The target is a DUF937 domain-containing protein from Hyphomicrobiales.

Target sequence: MGFLDSLQSALQGGQQGGGSNPLADALASVGGYQGVLAMLQKSGLGDRVESWLSTNSANLPIAPDEIKAALGDPHLQQLASQFGIPLDQVAGVLAQHLPAAVDQASPDGVLTTRSS

Starting binder sequence: SERERRAYEEFERQLDEAERFVDGLLRAEDDPPDRAFLLLLRLMVRNLQADLERQRRSPGGNFRAFARAFRQRMALFIYLLAPFLQKKARRAQ

In silico complex, binder last:
């Protein structure tokens, strides 16, 4: 059975989406956006988190090494193991995309997991 | 061994298909959280491609263990991808 056949079966199986926020759902094992942001704040990166949540600020960047330091090996290893991806690659994706993802998930300055 | 070689070739075809599919989705996706999600999926495929290459180069490698892990990782990939596609299909209507 090929990839497309397997995908078609999964789609026809009536699998309901986990909501409108696929990245947050992928991060569920570490507490979603809320869990990640809490860990960043505890690591002294609250200014970055504030910039991403603020409606009036440009998003401050974050480096992969800062993600690694804030989340620590246990949480990054959990994500790495879950996805079958090296720890550094998980940190890289989060560093590059988390600021905009959080900004879009917090249009009123408060993080939301609902699409409405 | 001949059966194993044919199985590795099939695994490679599945991964090539999955990679092209995700690359196609990425070319059309502008939403930052959805792009991040798709990049995660692409990394899953690329890392499994690398693992397959290492397995094929390893004399005496454990085929049954690799095949089981491959199927589990592909199932996870599809499990994550299918709801994303259903979400996009609903919004396109």
């Amino acid at each position: 059975m090929g990839f497309l056949d397997s995908l078609q079966s999964a789609l026809q199986g009536g699998q309901q989406g986990g909501g409108s926020n696929p990245l947050a759902d992928a991060l569920a094992s570490v507490g979603g956006y809320q869990g990640v942001l809490a860990m960043l704040q505890k690591s002294g990166l609250g200014d970055r988190v504030e910039s991403w949540l603020s409606t009036n600020s440009a998003n401050l960047p974050i480096a992969p090494d800062e993600i690694k330091a804030a989340l620590g090996d246990p949480h990054l290893q959990q994500l790495a193991s879950q996805f079958g991806i090296p720890l550094d690659q998980v940190a890289g994706v989060l560093a590059q995309h988390l600021p905009a993802a959080v900004d879009q998930a917090s249009p009123d300055g408060v993080l939301t997991t609902r699409s409405s | 061994s001949e059966r194993e070689r044919r199985a590795y070739e099939e695994f490679e075809r599945q991964l090539d298909e999955a990679e092209r599919f995700v690359d196609g989705l990425l070319r059309a996706e502008d939403d930052p959280p959805d792009r991040a999600f798709l990049l995660l999926l692409r990394l899953m495929v690329r890392n499994l491609q690398a693992d397959l290459e290492r397995q094929r180069r390893s004399p005496g490698g454990n085929f049954r263990a690799f095949a089981r892990a491959f199927r589990q990782r592909m199932a996870l990939f599809i499990y994550l991808l299918a709801p994303f596609l259903q979400k996009k299909a609903r919004r396109a209507q």

All structures and binding effects here were computed rather than measured, so experiments might show something different.

## Design 1: positions 17 and 86

The starting binder received E17→D and Q86→R. E17 had touched target F3 and hydrogen-bonded to its backbone, while Q86 had bonded to the backbone of target L11 and Q15. Computed binding stayed about level, and the start remained the working design. The shorter D17 still touched target F3 but lost its hydrogen bond, and R86 bonded to the backbone of target A10 and G14 instead.

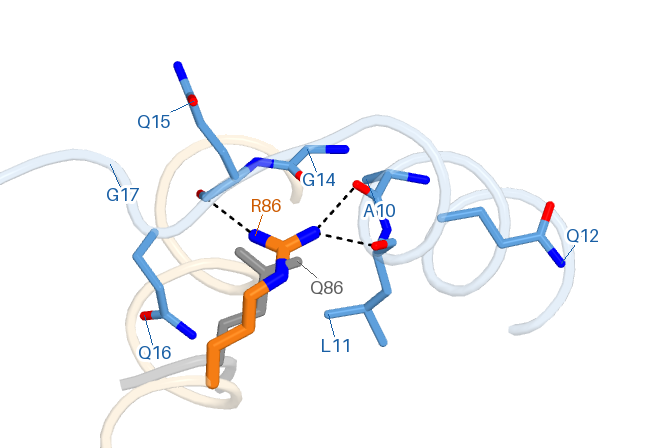
Q86→R near target A10, L11, G14 and Q15, with the old side chain gray, the new one orange and target residues blue. In every panel, a dashed line is a polar contact in that particular model; the text counts only contacts that most of the models share.

## Design 2: positions 40 and 78

L40→V and I78→V shortened two hydrophobic binder residues. L40 had rested against target F83 and V93, and I78 against target F3, S6 and L7. The pair was predicted to be harmless, without any gain, and was not kept. The binder shifted, bringing V40 to target I85 and Q89, while V78 retained the partners of I78. Contacts gained and lost in the move may have balanced out.

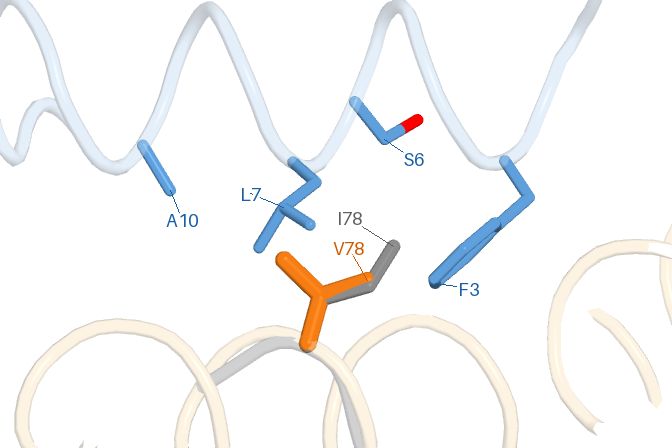
I78→V beside target F3, S6 and L7, with the old binder laid onto the new pose.

## Design 3: positions 31 and 37

The binder edits were D31→R and F37→E. D31, in a loop, had only grazed target Q104, whereas F37 in helix 2 had lain against target P22, L23 and A26. Predicted binding was essentially unchanged, so neither edit was carried forward. In a shifted pose, R31 had no lasting partner and E37 hydrogen-bonded to target Q96. New polar contacts may have made up for the lost aromatic packing.

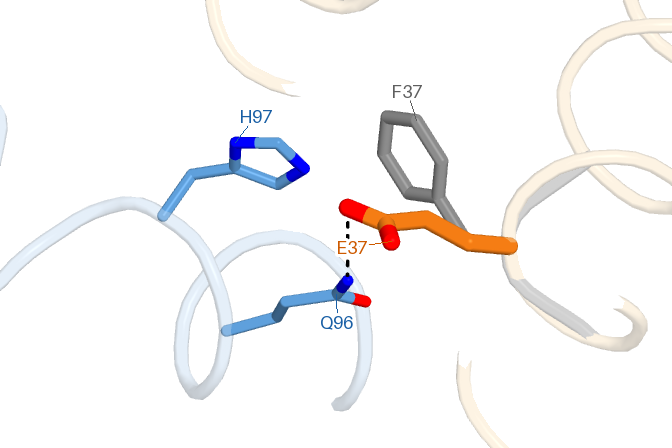
F37→E near target Q96 and H97, with the old binder laid onto the new pose.

## Design 4: positions 17 and 43

E17→D returned, now with L43→R. Binder E17 had contacted target F3, and L43 in helix 2 had touched target I85 and Q89. This design was predicted to bind more tightly and became the working design.

D17 stayed against target F3, and R43 lay against target P86. The pose moved: binder P32 and P33 left target A100, A101 and Q104, L40 met target I85 and Q89, and N47 bonded to the backbone of target G84. Arginine may suit this site because its long stem can cover a proline while its charge stays in water. Neither edit was tested alone, however, and similar contact changes had brought no gain in designs 2 and 3.

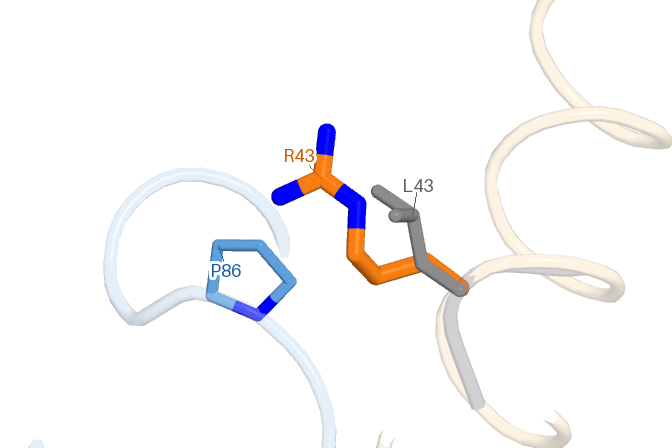
L43→R beside target P86, with the old binder laid onto the new pose.

## Design 5: positions 37, 40 and 47

F37→E, L40→I and N47→S all fell in binder helix 2. In the working design's pose, F37 had no stable partner, L40 touched target I85 and Q89, and N47 bonded to the backbone of target G84. Computed binding went up, and all three edits entered the working design.

E37 hydrogen-bonded to target Q96, I40 kept the leucine's partners, and S47 sat against target G84. Binder R43 also reached target I85, and L76 reached target A26. Unlike in design 3, removing F37 sacrificed no steady packing, which may explain the difference, although the credit belongs to the group.

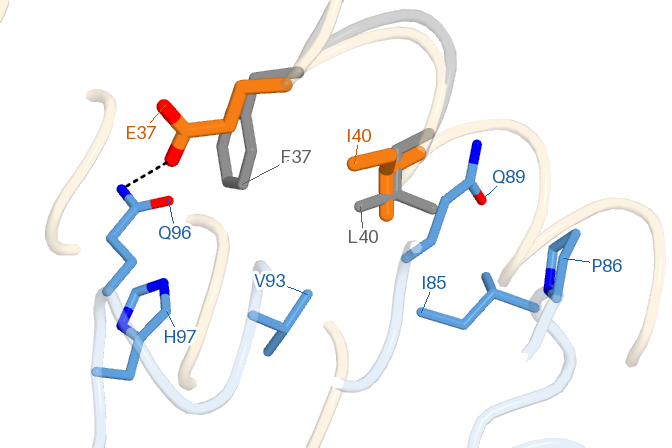
L40→I and F37→E with target I85, Q89, V93 and Q96.

## Design 6: positions 43 and 79

R43→T was paired with Y79→L. Binder R43 had covered target I85 and P86, and Y79 in helix 3 had lain against target P22 and L23. The design was predicted to bind far more weakly and was dropped. It could not be placed reliably on the target, so its contacts are unknown. Shrinking side chains on two helices may have loosened both hydrophobic patches at once.

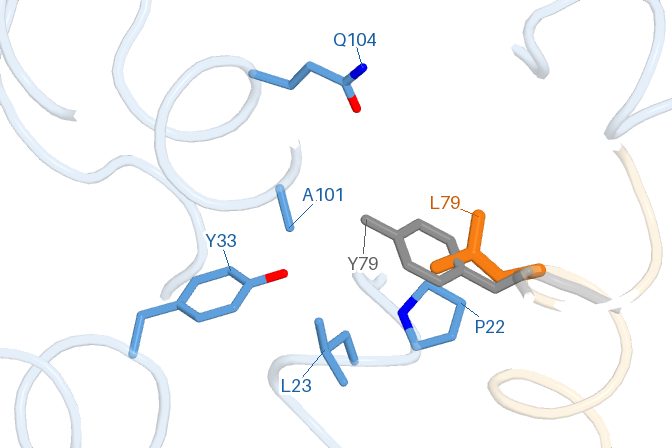
Y79→L near target P22, L23 and Y33, with the variant laid onto the earlier design's pose.

## Design 7: positions 18, 37 and 80

This design combined A18→V, E37→T and L80→S. Binder A18 had touched target F3, E37 had bonded to target Q96, and L80 had rested on target V93 and H97. Computed binding fell steeply, and the working design stood. No dependable binding arrangement emerged. Valine may have crowded target F3, threonine may have fallen short of target Q96, and serine offers little nonpolar surface, but these effects could not be separated.

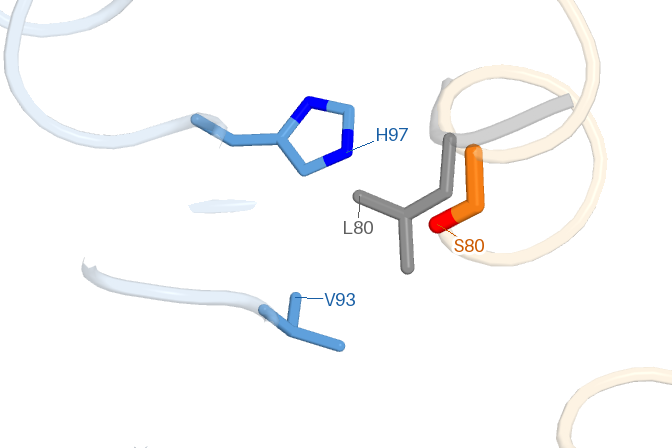
L80→S near target V93 and H97, with the variant laid onto the earlier design's pose.

## Design 8: positions 40 and 43

I40→L and R43→K altered neighbouring turns of binder helix 2. I40 had contacted target I85 and Q89, and R43 target I85 and P86. Together the edits were predicted to be harmful, and they were discarded. L40 kept the same partners, but K43 touched only target P86. Since the charge was preserved, side-chain shape at one or both positions probably mattered.

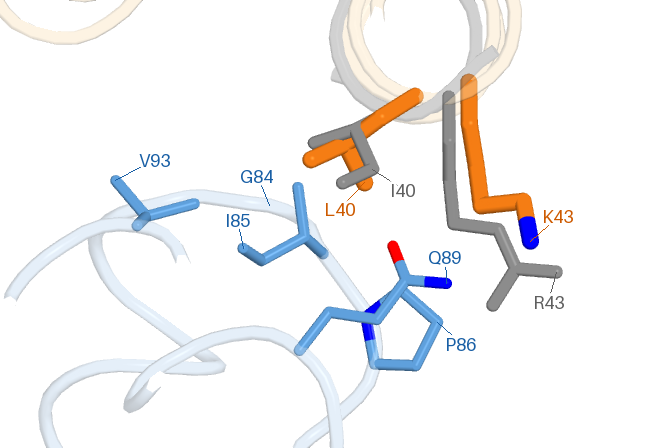
I40→L and R43→K beside target I85, P86 and Q89.

## Design 9: positions 14 and 80

Next came Q14→L and L80→Q. Binder Q14 had only brushed target M1 and F3, while L80 had lain against target V93 and H97. The design was predicted to bind much more weakly and was set aside. Its position on the target was too uncertain to assign contacts. As in design 7, a polar residue had replaced L80, suggesting that this site needs a hydrophobic side chain, though other edits were present both times.

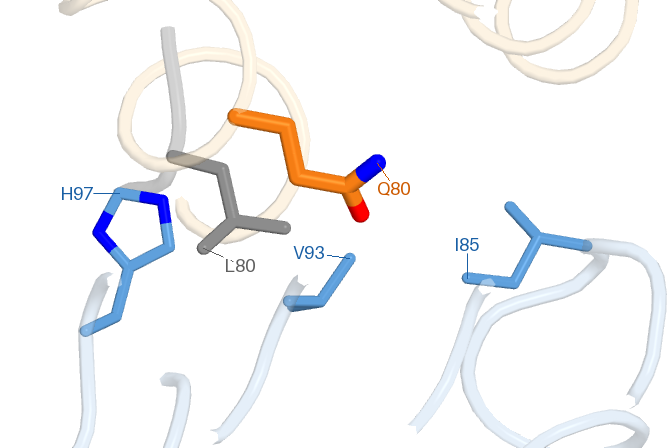
L80→Q with target I85, V93 and H97.

## Design 10: positions 75, 77 and 85

Binder helix 3 received A75→Y, F77→V and L85→Y. A75 had touched target P22, F77 target F3, and L85 target L7 and L11. Computed binding went down sharply, and none of the edits was kept.

Y75 still met target P22, and Y85 added contacts with target L4 and Q8, hydrogen-bonding to the latter. However, V77 no longer held target F3, and binder L81 lost target L7. The lost hydrophobic packing may have outweighed the additions.

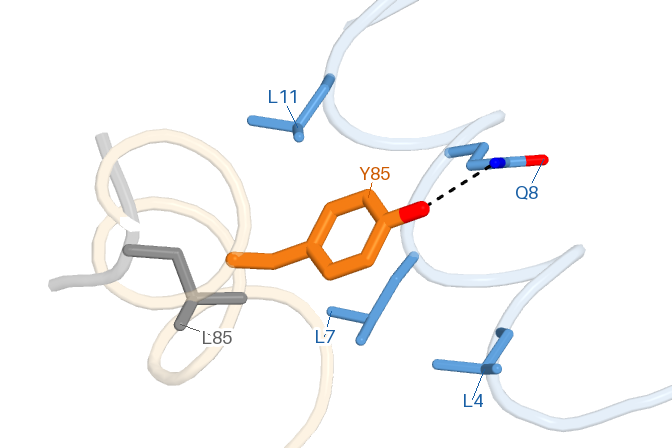
L85→Y among target L4, L7, Q8 and L11.

## Design 11: positions 78 and 79

I78→Y and Y79→A changed adjacent binder residues. I78 had sat against target F3, S6 and L7, and Y79 against target P22 and L23. The combination was predicted to be very harmful and was not adopted. Y78 kept the isoleucine's partners, but A79 reached only target P22, and binder F77 and L81 both lost target F3. The bulkier Y78 may have displaced its neighbours, while alanine probably left target L23 less covered.

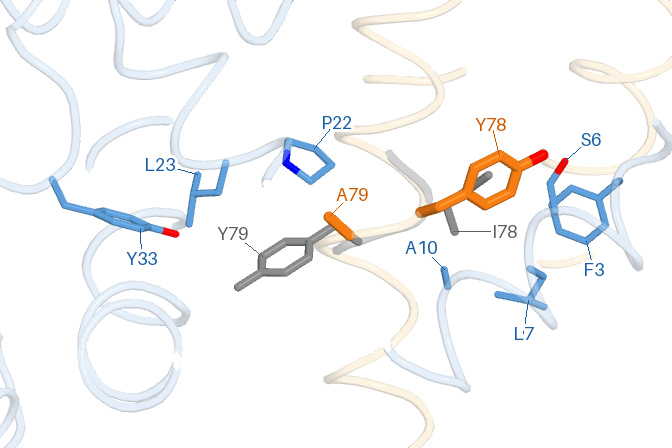
I78→Y and Y79→A with target F3, S6, L7, P22 and L23.

## Design 12: positions 63 and 82

F63→V and A82→I both lay in binder helix 3. F63 had made no lasting contact with the target, and A82 had touched target L11. The design was predicted to bind more tightly and took over as the working design.

I82 spanned target A10 and L11, while V63 stayed out of the interface. Binder S47 gained a bond to the backbone of target G84 and M74 met target F3, although L81 lost target F3 and Q86 lost target L11. Fuller hydrophobic coverage by isoleucine is a plausible reason, but an indirect effect of V63 cannot be excluded.

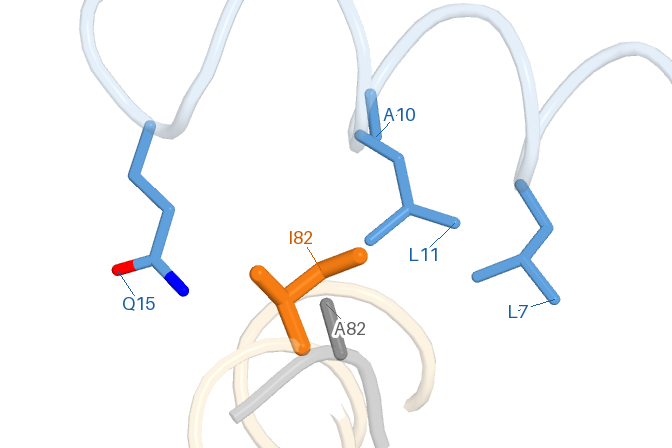
A82→I beside target L7, A10 and L11.

## Design 13: positions 21 and 86

F21→Y was combined with Q86→R. Binder F21 had contacted target F3 and L7, and Q86 by now lacked a steady partner. Computed binding hardly moved, leaving the working design in place. Y21 kept the aromatic contacts and added target L4, and R86 bonded to the backbone of target L11. Such extra bonds may yield little when they replace bonds to water.

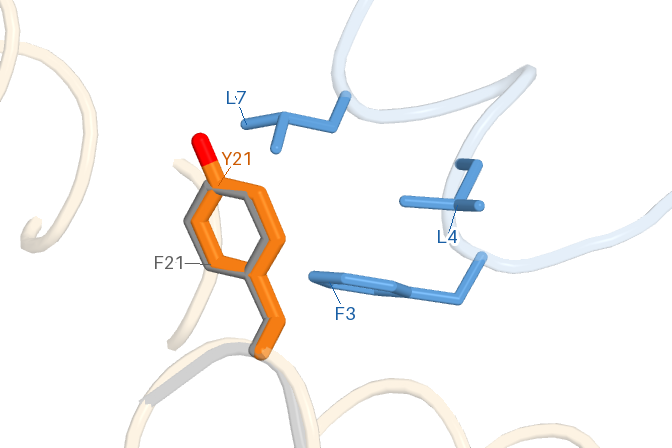
F21→Y near target F3, L4 and L7.

## Design 14: positions 73 and 82

The edits were R73→K and I82→V. Binder R73 had skimmed target S81 through G84, and I82 had covered target A10 and L11. They were predicted to be harmless but offered no advantage, and were not retained. K73 remained marginal, and binder S47 lost its bond to target G84. V82 kept both partners, suggesting that a smaller branched side chain can also serve there.

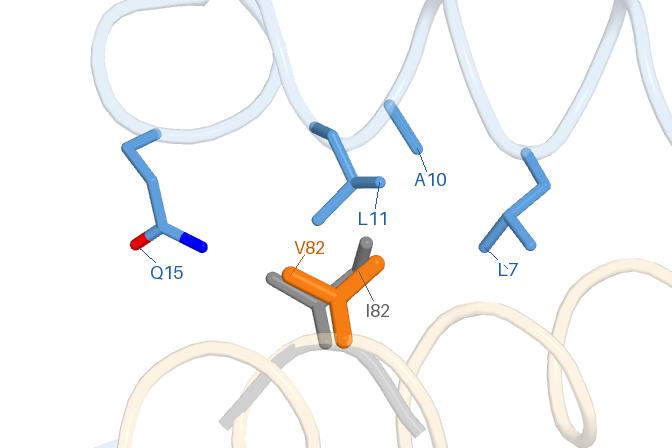
I82→V beside target L7, A10 and L11.

## Design 15: positions 53 and 69

E53→R in binder helix 2 came with A69→S in helix 3. Neither original residue had been in steady contact with the target. Computed binding went down, and the edits were dropped. The new residues also lacked target partners, yet binder M44 lost target I85 and S47 lost its bond to target G84. Direct contacts at the edited sites do not explain this result.

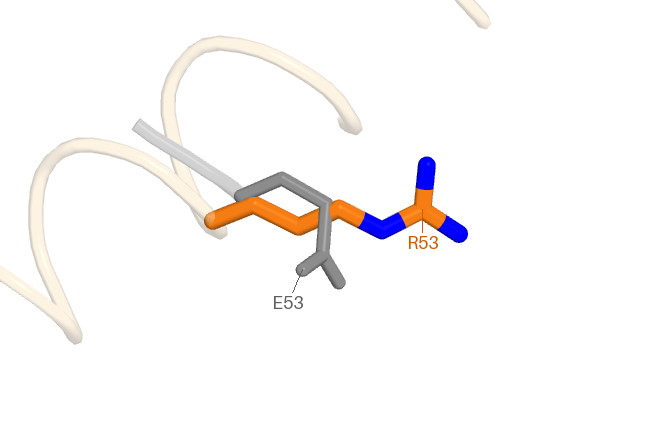
E53→R, with no target residue close enough to be drawn.

## Design 16: positions 18 and 21

A18→L and F21→L placed two leucines in binder helix 1. Both original residues had touched target F3, and F21 also target L7. The design was predicted to bind far more weakly and was rejected. Neither leucine held on to the target, and in the shifted pose binder D17 and F77 lost target F3 as well. A small residue beside an aromatic ring may form a seat for target F3 that two leucines cannot reproduce.

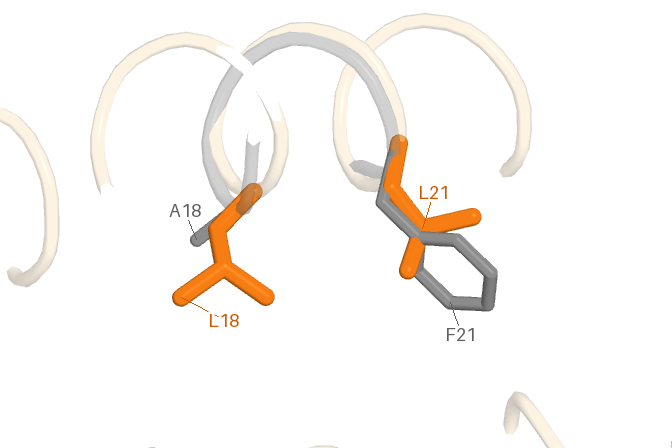
F21→L and A18→L, with the old binder laid onto the new pose and no target residue close enough to be drawn.

## Design 17: positions 37 and 72

E37→H accompanied Q72→D. Binder E37 had hydrogen-bonded to target Q96, while Q72 had made only glancing contact with target Q82. The pair was predicted to be strongly harmful, so the working design stayed. H37 lay against target H97 without the bond to Q96, D72 had no stable partner, and binder P83 lost target H97. Losing the glutamate's bond may have contributed, as may the new charge at position 72.

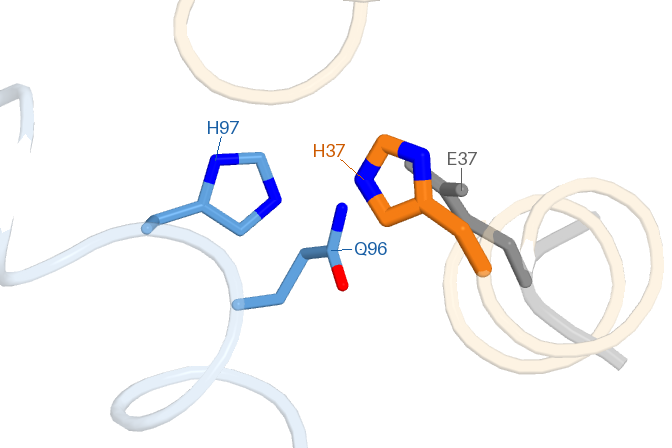
E37→H near target Q96 and H97.

## Design 18: positions 18 and 37

A18→Q was tried with E37→R. Binder A18 had rested against target F3, and E37 had bonded to target Q96. Predicted binding went down, and neither edit was kept. Q18 still touched target F3, R37 touched target Q96 without a hydrogen bond, and binder P83 again lost target H97. New backbone bonds from binder Q14 and R73 apparently did not compensate. The result fits a preference for glutamate at position 37 without isolating it.

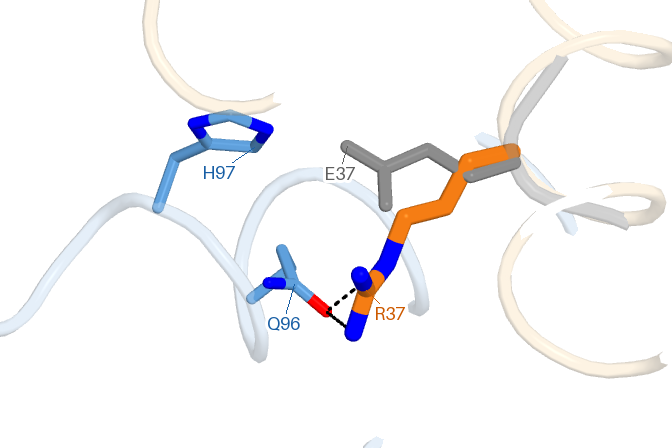
E37→R near target Q96 and H97.

## What the target wants from a binder

Design 12 was the best overall, with a confidently modelled interface, and was predicted to bind far more tightly than the start. It carried E17→D, F37→E, L40→I, L43→R, N47→S, F63→V and A82→I.

Final binder sequence: SERERRAYEEFERQLDDAERFVDGLLRAEDDPPDRAELLILRRMVRSLQADLERQRRSPGGNVRAFARAFRQRMALFIYLLIPFLQKKARRAQ

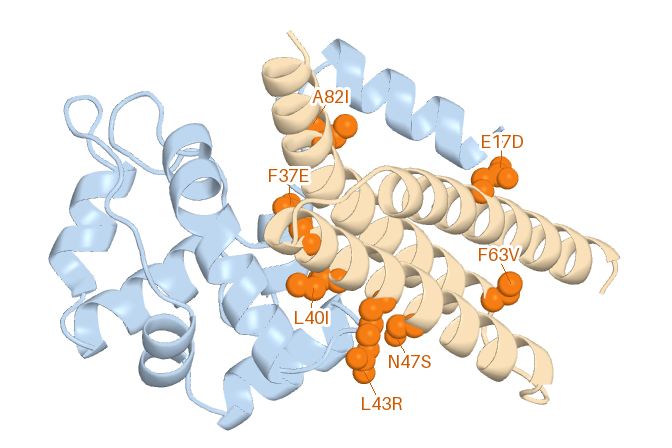
The final complex, with the target pale blue, the binder pale orange and side chains that differ from the start as orange spheres.

Because edits always came in groups, preferences at single positions are inferences. The predictions favor close hydrophobic coverage of target F3, L7, A10 and L11. On the binder, that means a small residue at 18, aromatic rings at 21 and 77, and isoleucine or valine at 78 and 82, supported by M74, L81 and L85. They also favor a large aromatic residue at binder 79 against target P22 and L23, and leucine at 80 against target V93 and H97.

Along binder helix 2, the predictions favor glutamate at 37 to bond with target Q96, isoleucine at 40 against target I85 and Q89, arginine at 43 across target I85 and P86, and serine at 47 beside target G84. They argue against polar residues at binder 80, smaller side chains at 43, 77 or 79, replacing E37, and crowding target F3 from positions 18 or 78.